The starting design was a nanobody modelled against the β-strands and adjoining loops of a SnoaL-like domain-containing protein from Actinomycetes. Every structure described here was predicted, and every binding outcome was inferred from those predictions rather than measured.

Target sequence: MTSEIPATVTEFITAVNRHDETAVLDAFTDDGFVDDWGRIFPDRASIKAWSDVEFIGANGTMTVTSTAVDENTVTVIADWRSSHANGLSSFVFDVAGDKIASMTIREG

Starting nanobody: QLQLVESGGGLVQAGGSMRLSCAASRNIADFIIGWHRQAPGKQRELVAKIYYKYARYADSVKGRFTISRDNTKNTVYLQMNSLKVEDTAVYYCAAFDIWIPQKYWGQGTQVTVSS

Residues were numbered sequentially along each chain, without an antibody numbering scheme. In the binder's CDR2, K49 and R56 formed salt bridges with target D94, while Y51, Y52 and Y54 lay over target F33, D35 and I40. In CDR3, F96, I98 and P101 rested on the target's strands, W99 lay against target W37 and R106, and K103 paired with target D70. Framework H36 hydrogen-bonded to target E71. Each round modified the incumbent, the best design so far, and was judged against it.

In round 1, R56L gave a predicted loss. The arginine had paired with target D94 and lain against A96 and A101. Leucine offered hydrocarbon but no charge, and the variant could not be placed with confidence, suggesting that the salt bridge helped seat CDR2.

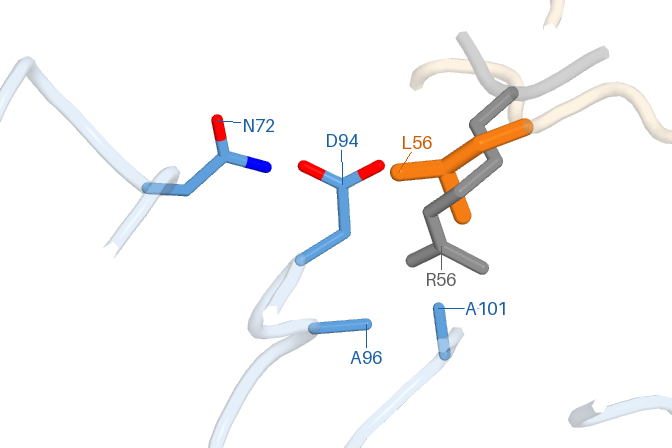
R56L near target N72, D94, A96 and A101, with the old side chain gray, the new one orange and target residues blue. Only one of the repeated predictions is pictured each time, with dashes for its possible hydrogen bonds; a bond that most other predictions lack is treated as absent in the text.

Round 2 combined R56I, F96N and K103T and was predicted to weaken binding. These changes removed the charges facing target D94 and D70 and the ring covering target T73 and V92. No reliable pose emerged, and their separate effects were unresolved.

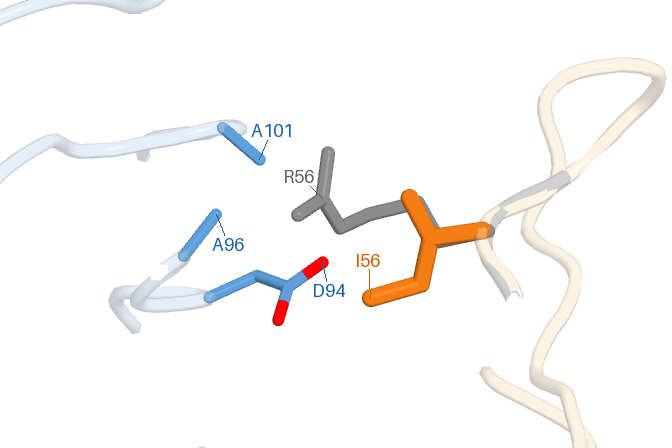
R56I, overlaid on the earlier pose, with target D94, A96 and A101.

With P101L in round 3, the modelled interface improved. Proline in CDR3 had touched only target T75, whereas leucine kept that contact and also reached S90. The longer side chain probably covered more of the strand surface, although freeing the backbone from the proline ring may also have helped. This variant became the incumbent.

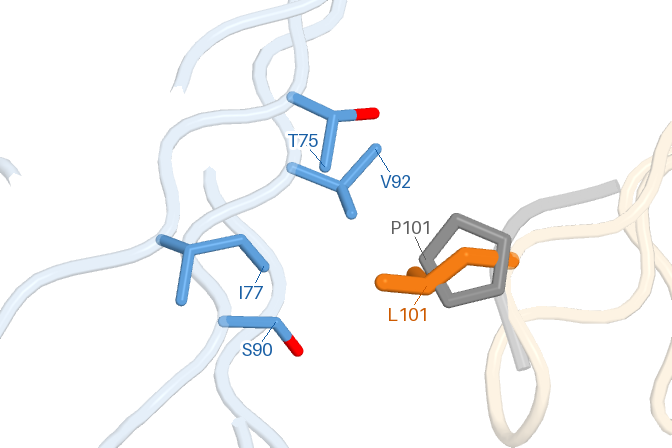
P101L with target T75, I77, S90 and V92.

Round 4 introduced K49R, Y51N and Y52L, for a large predicted loss. Binder K49 had engaged target T73 and D94, Y51 had contacted target F33, D35 and R106, and Y52 had only grazed D35. With three CDR2 changes and no dependable pose, no single cause could be assigned.

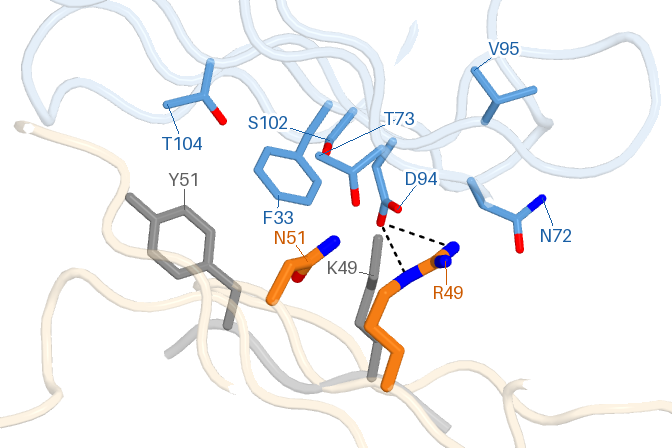
K49R and Y51N with target F33, N72, T73, D94, V95, S102 and T104.

The modelled interface deteriorated with W99M in round 5. Tryptophan had packed against target W37 and R106, but methionine merely brushed R106, and neighbouring binder I98 lost its own contact with that arginine. A thin, flexible chain seemed a poor substitute for a broad ring suited to aromatic and cationic partners.

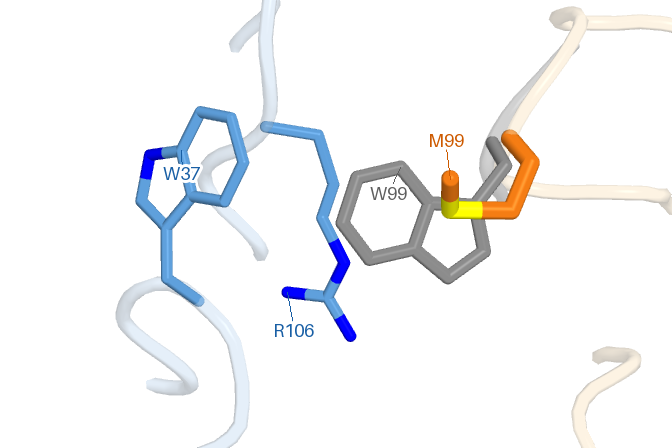
W99M with target W37 and R106.

In round 6, K49I was predicted to weaken binding. Isoleucine packed against target F33 in place of lysine's hydrogen bond to T73 and salt bridge with D94. Binder R56 also left target D94 for D31, and framework H36 and R44 lost target E71. The new contacts apparently could not compensate for this disrupted polar network.

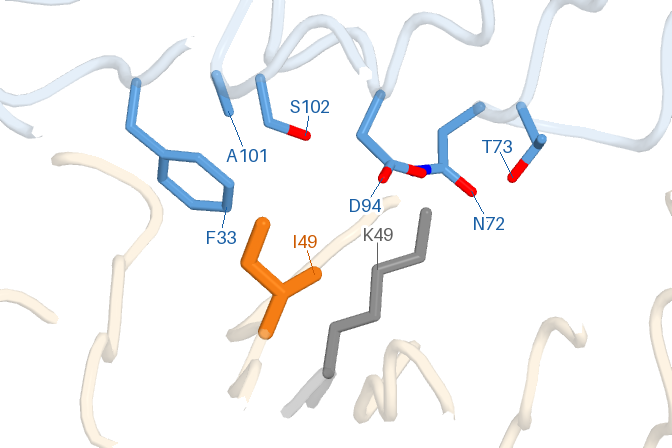
K49I with target F33, N72, T73, D94, A101 and S102.

Round 7 tested W99D and returned a predicted loss. Aspartate formed a salt bridge with target R106, but the ring's packing against W37 and R106 was gone. Complementary charge therefore appeared to be worth less here than aromatic surface.

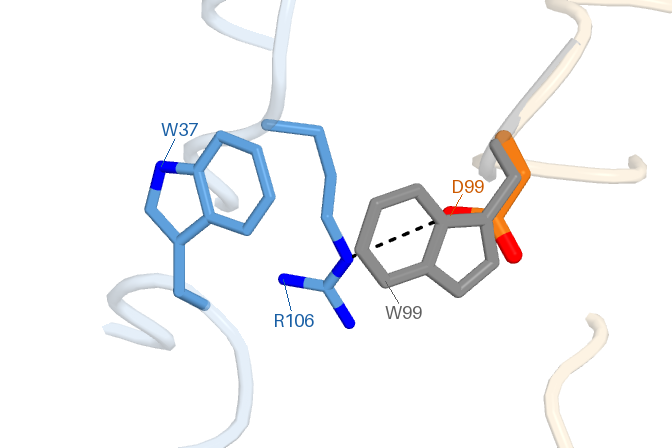
W99D with target W37 and R106.

Y51Q, in round 8, produced a large predicted gain. Tyrosine had packed against target F33 and D35 and hydrogen-bonded to D35 and R106. Glutamine retained the F33 contact while bonding to target S102 and T104, hydroxyl-bearing residues well suited to an amide. Binder Y52 meanwhile took up hydrogen bonds to D35 and R106, so the slimmer side chain may have both found new partners and made room for its neighbour. The change was carried forward alongside P101L.

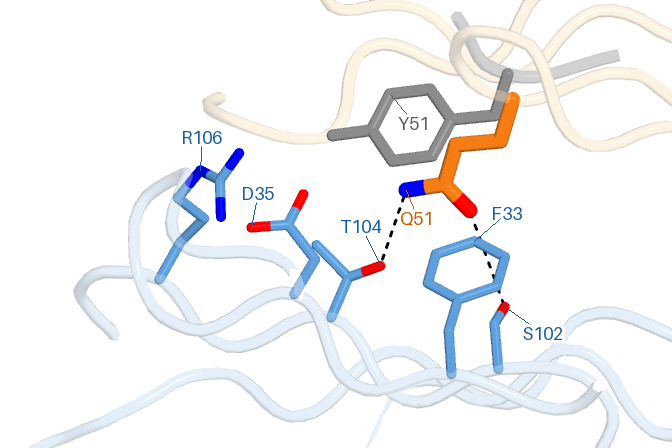
Y51Q with target F33, D35, S102, T104 and R106.

Round 9 brought together F96Q, I98D and W99E, and the modelled interface deteriorated sharply. The original residues had covered target T73, V92, T104, R106 and W37. The variant adopted a different pose, in which binder Q96 had no stable partner, D98 bonded to target R81 and N86, and E99 grazed R81. Removing so much hydrophobic surface from CDR3 plausibly undid the original seating.

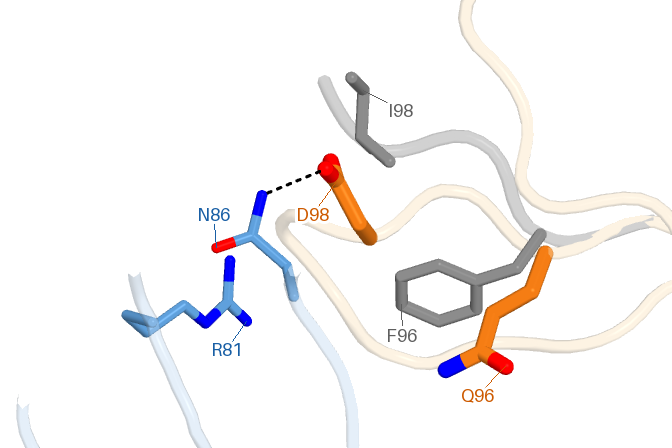
I98D and F96Q with target R81 and N86, the old binder overlaid on the new pose.

In round 10, Y52H, I98T and L101G left predicted binding essentially unchanged. Histidine kept contact with target D35 and I40 and added F33, but lacked tyrosine's bond to R106. Threonine stayed against target T104 and bonded to R106, while glycine gave up target T75 and S90. Gains and losses may have cancelled, and the incumbent was retained.

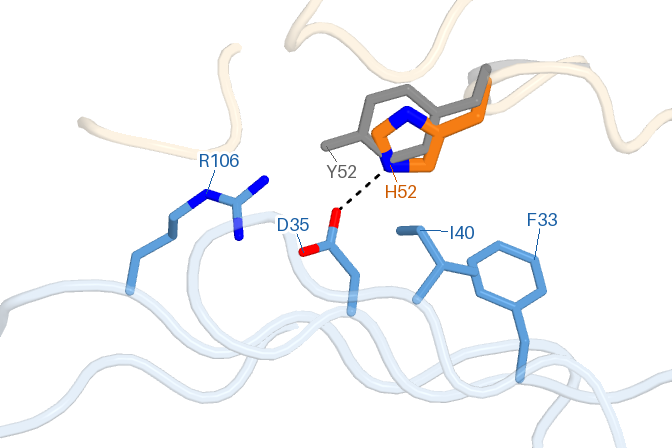
Y52H with target F33, D35, I40 and R106.

K103L was predicted to weaken binding greatly in round 11. Lysine had lain against target D70 and formed a salt bridge that leucine could not supply. The variant had no convincing placement, consistent with that charge pair securing the end of CDR3.

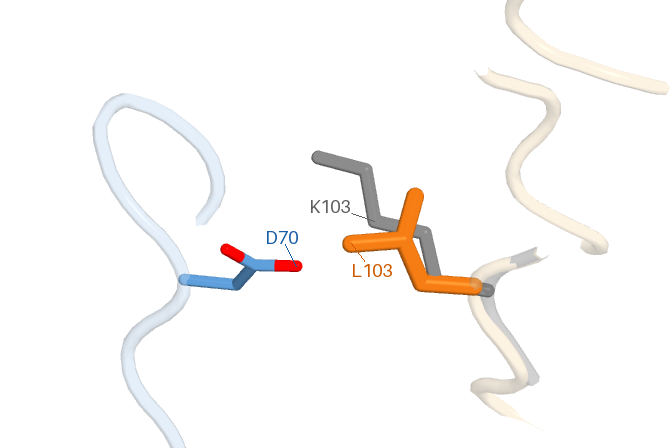
K103L, overlaid on the earlier pose, with target D70.

Round 12, K49G, gave a large predicted loss. Glycine eliminated the side chain that had engaged target T73 and D94, and may also have loosened the CDR2 backbone. The resulting pose was uncertain.

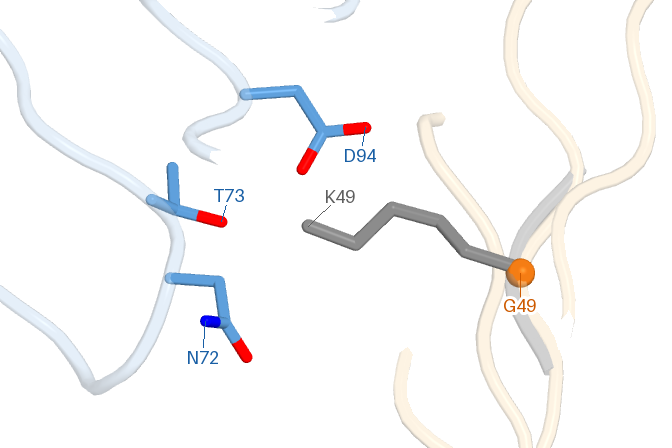
K49G, overlaid on the earlier pose, with target N72, T73 and D94.

With Q51H, K53T and W99T in round 13, the modelled interface deteriorated severely. Binder Q51 had contacted target F33, S102 and T104, and W99 had covered target W37 and R106, whereas K53 had no persistent partner. The changes at 51 and 99 were thus the likelier causes, but no trustworthy pose was available to support this.

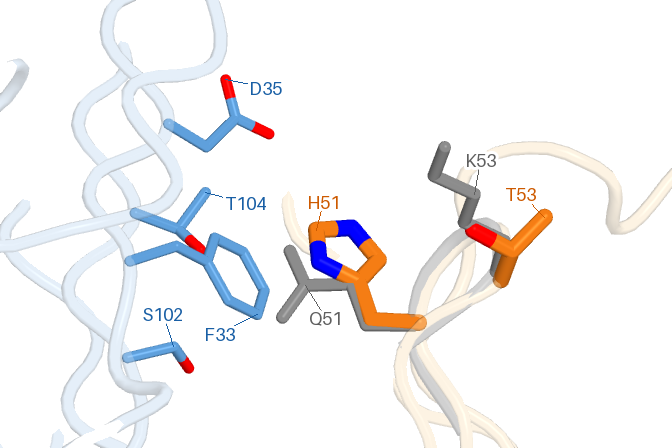
Q51H and K53T, overlaid on the earlier pose, with target F33, D35, S102 and T104.

In round 14, K49L led to a large predicted loss. Leucine could mimic lysine's hydrocarbon stem but not its bonds to target T73 and D94, and the binder found no well-defined position. Bulk alone seemed insufficient beside the target carboxylate.

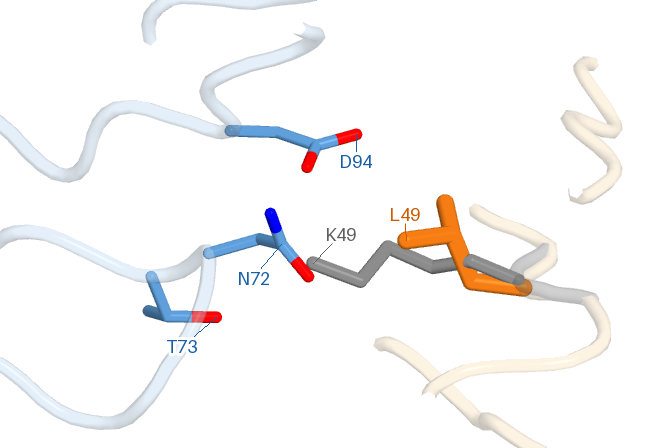
K49L, overlaid on the earlier pose, with target N72, T73 and D94.

Round 15 made the change R56N, which was predicted to weaken binding markedly. Arginine had paired with target D94, bonded to the V95 backbone and rested on A96. Asparagine only skimmed target D94 and A101, presumably because it lacked both the reach and the charge.

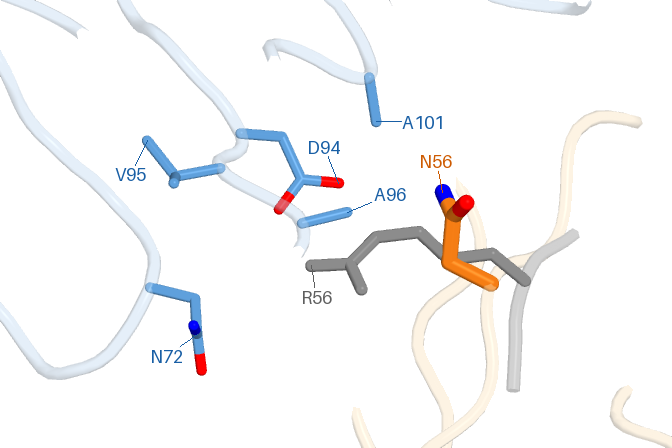
R56N with target N72, D94, V95, A96 and A101.

K49V followed in round 16, with a large predicted loss. Short, branched valine had no polar group for target T73 or D94, and no credible pose was obtained. Together with isoleucine, glycine and leucine, it pointed to a need for a long, positively charged side chain.

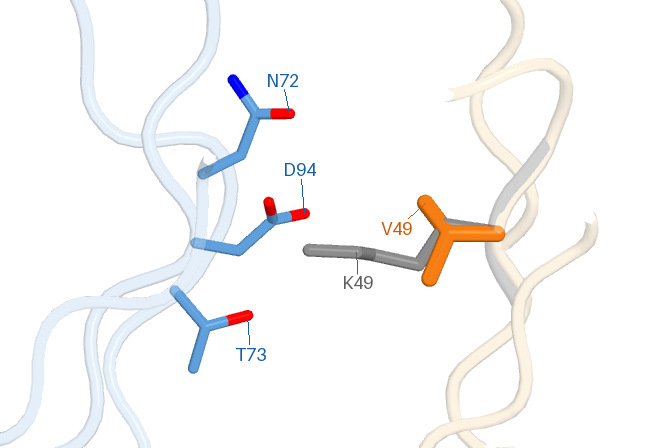
K49V, overlaid on the earlier pose, with target N72, T73 and D94.

Round 17 combined F96L, I98V and I100V and was predicted to strengthen binding. All three CDR3 residues became smaller but stayed hydrophobic. L96 only lightly touched target T73 and V92, V98 kept target T104 and R106, and position 100 still had no lasting contact. Elsewhere, binder Q51 exchanged its bond to target S102 for one to D35, while binder Y52 and K103 lost some packing. The contacts did not readily explain the gain, and all three changes entered the incumbent together.

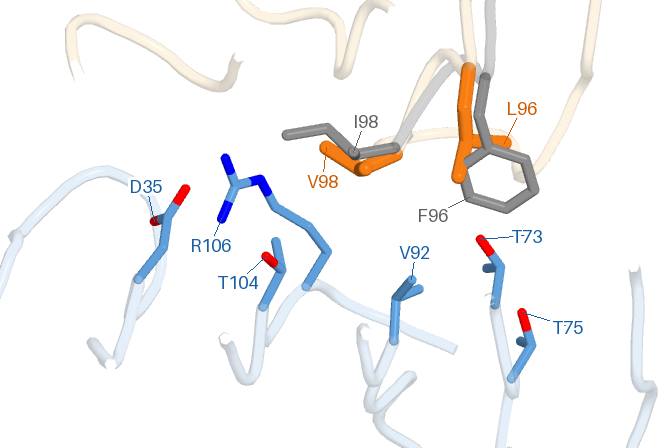
I98V and F96L with target D35, T73, T75, V92, T104 and R106.

In round 18, K49R made no appreciable difference to predicted binding. Arginine preserved the packing and salt bridge with target D94 and bonded to S102 instead of T73, although binder R56 lost its packing on D94 and its bond to target V95. Positive charge thus seemed more important than the particular hydrogen-bond partner. The incumbent kept its lysine.

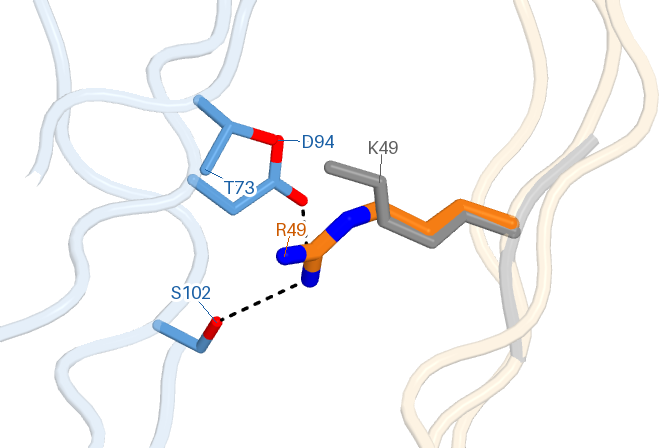
K49R with target T73, D94 and S102.

With Y52D in round 19, the modelled interface deteriorated steeply. Tyrosine had rested on target I40 and bonded to R106, whereas aspartate scarcely reached I40, and binder R56 lost its bond to the target V95 backbone. Losing the ring and placing a negative charge near target D35 probably both contributed.

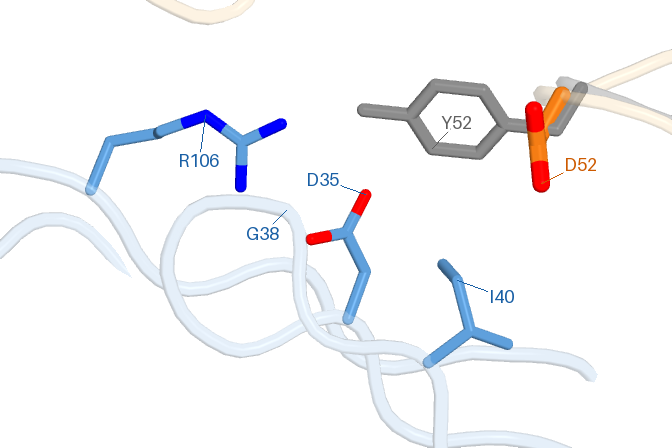
Y52D with target D35, G38, I40 and R106.

The best design overall was that of round 17, carrying Y51Q, F96L, I98V, I100V and P101L. It represented a large predicted gain over the start, and its interface was modelled with confidence.

Final nanobody: QLQLVESGGGLVQAGGSMRLSCAASRNIADFIIGWHRQAPGKQRELVAKIQYKYARYADSVKGRFTISRDNTKNTVYLQMNSLKVEDTAVYYCAALDVWVLQKYWGQGTQVTVSS

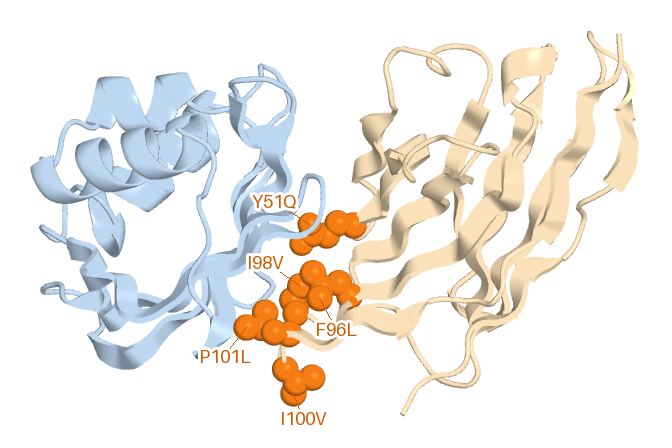
The final complex, with the target pale blue, the binder pale orange and side chains differing from the start as orange spheres.

Taken together, the predictions favored a binder that met the target's acidic residues with long, positive side chains: lysine or arginine at 49 and arginine at 56 for target D94, and lysine at 103 for target D70. Framework H36 and R44 also engaged target E71, but were never varied. In CDR2, the models preferred glutamine to tyrosine at 51, against target F33, D35 and T104, and a hydrogen-bonding ring at 52 beside target I40. In CDR3, they favored tryptophan at 99 against target W37 and R106, and leucine over proline at 101 against target T75 and S90. Smaller hydrophobic residues at 96, 98 and 100 were supported only as a group. The predictions argued against uncharged replacements at 49, 56 or 103, aspartate at 52, removing the ring at 99, and making the hydrophobic face of CDR3 broadly polar and acidic.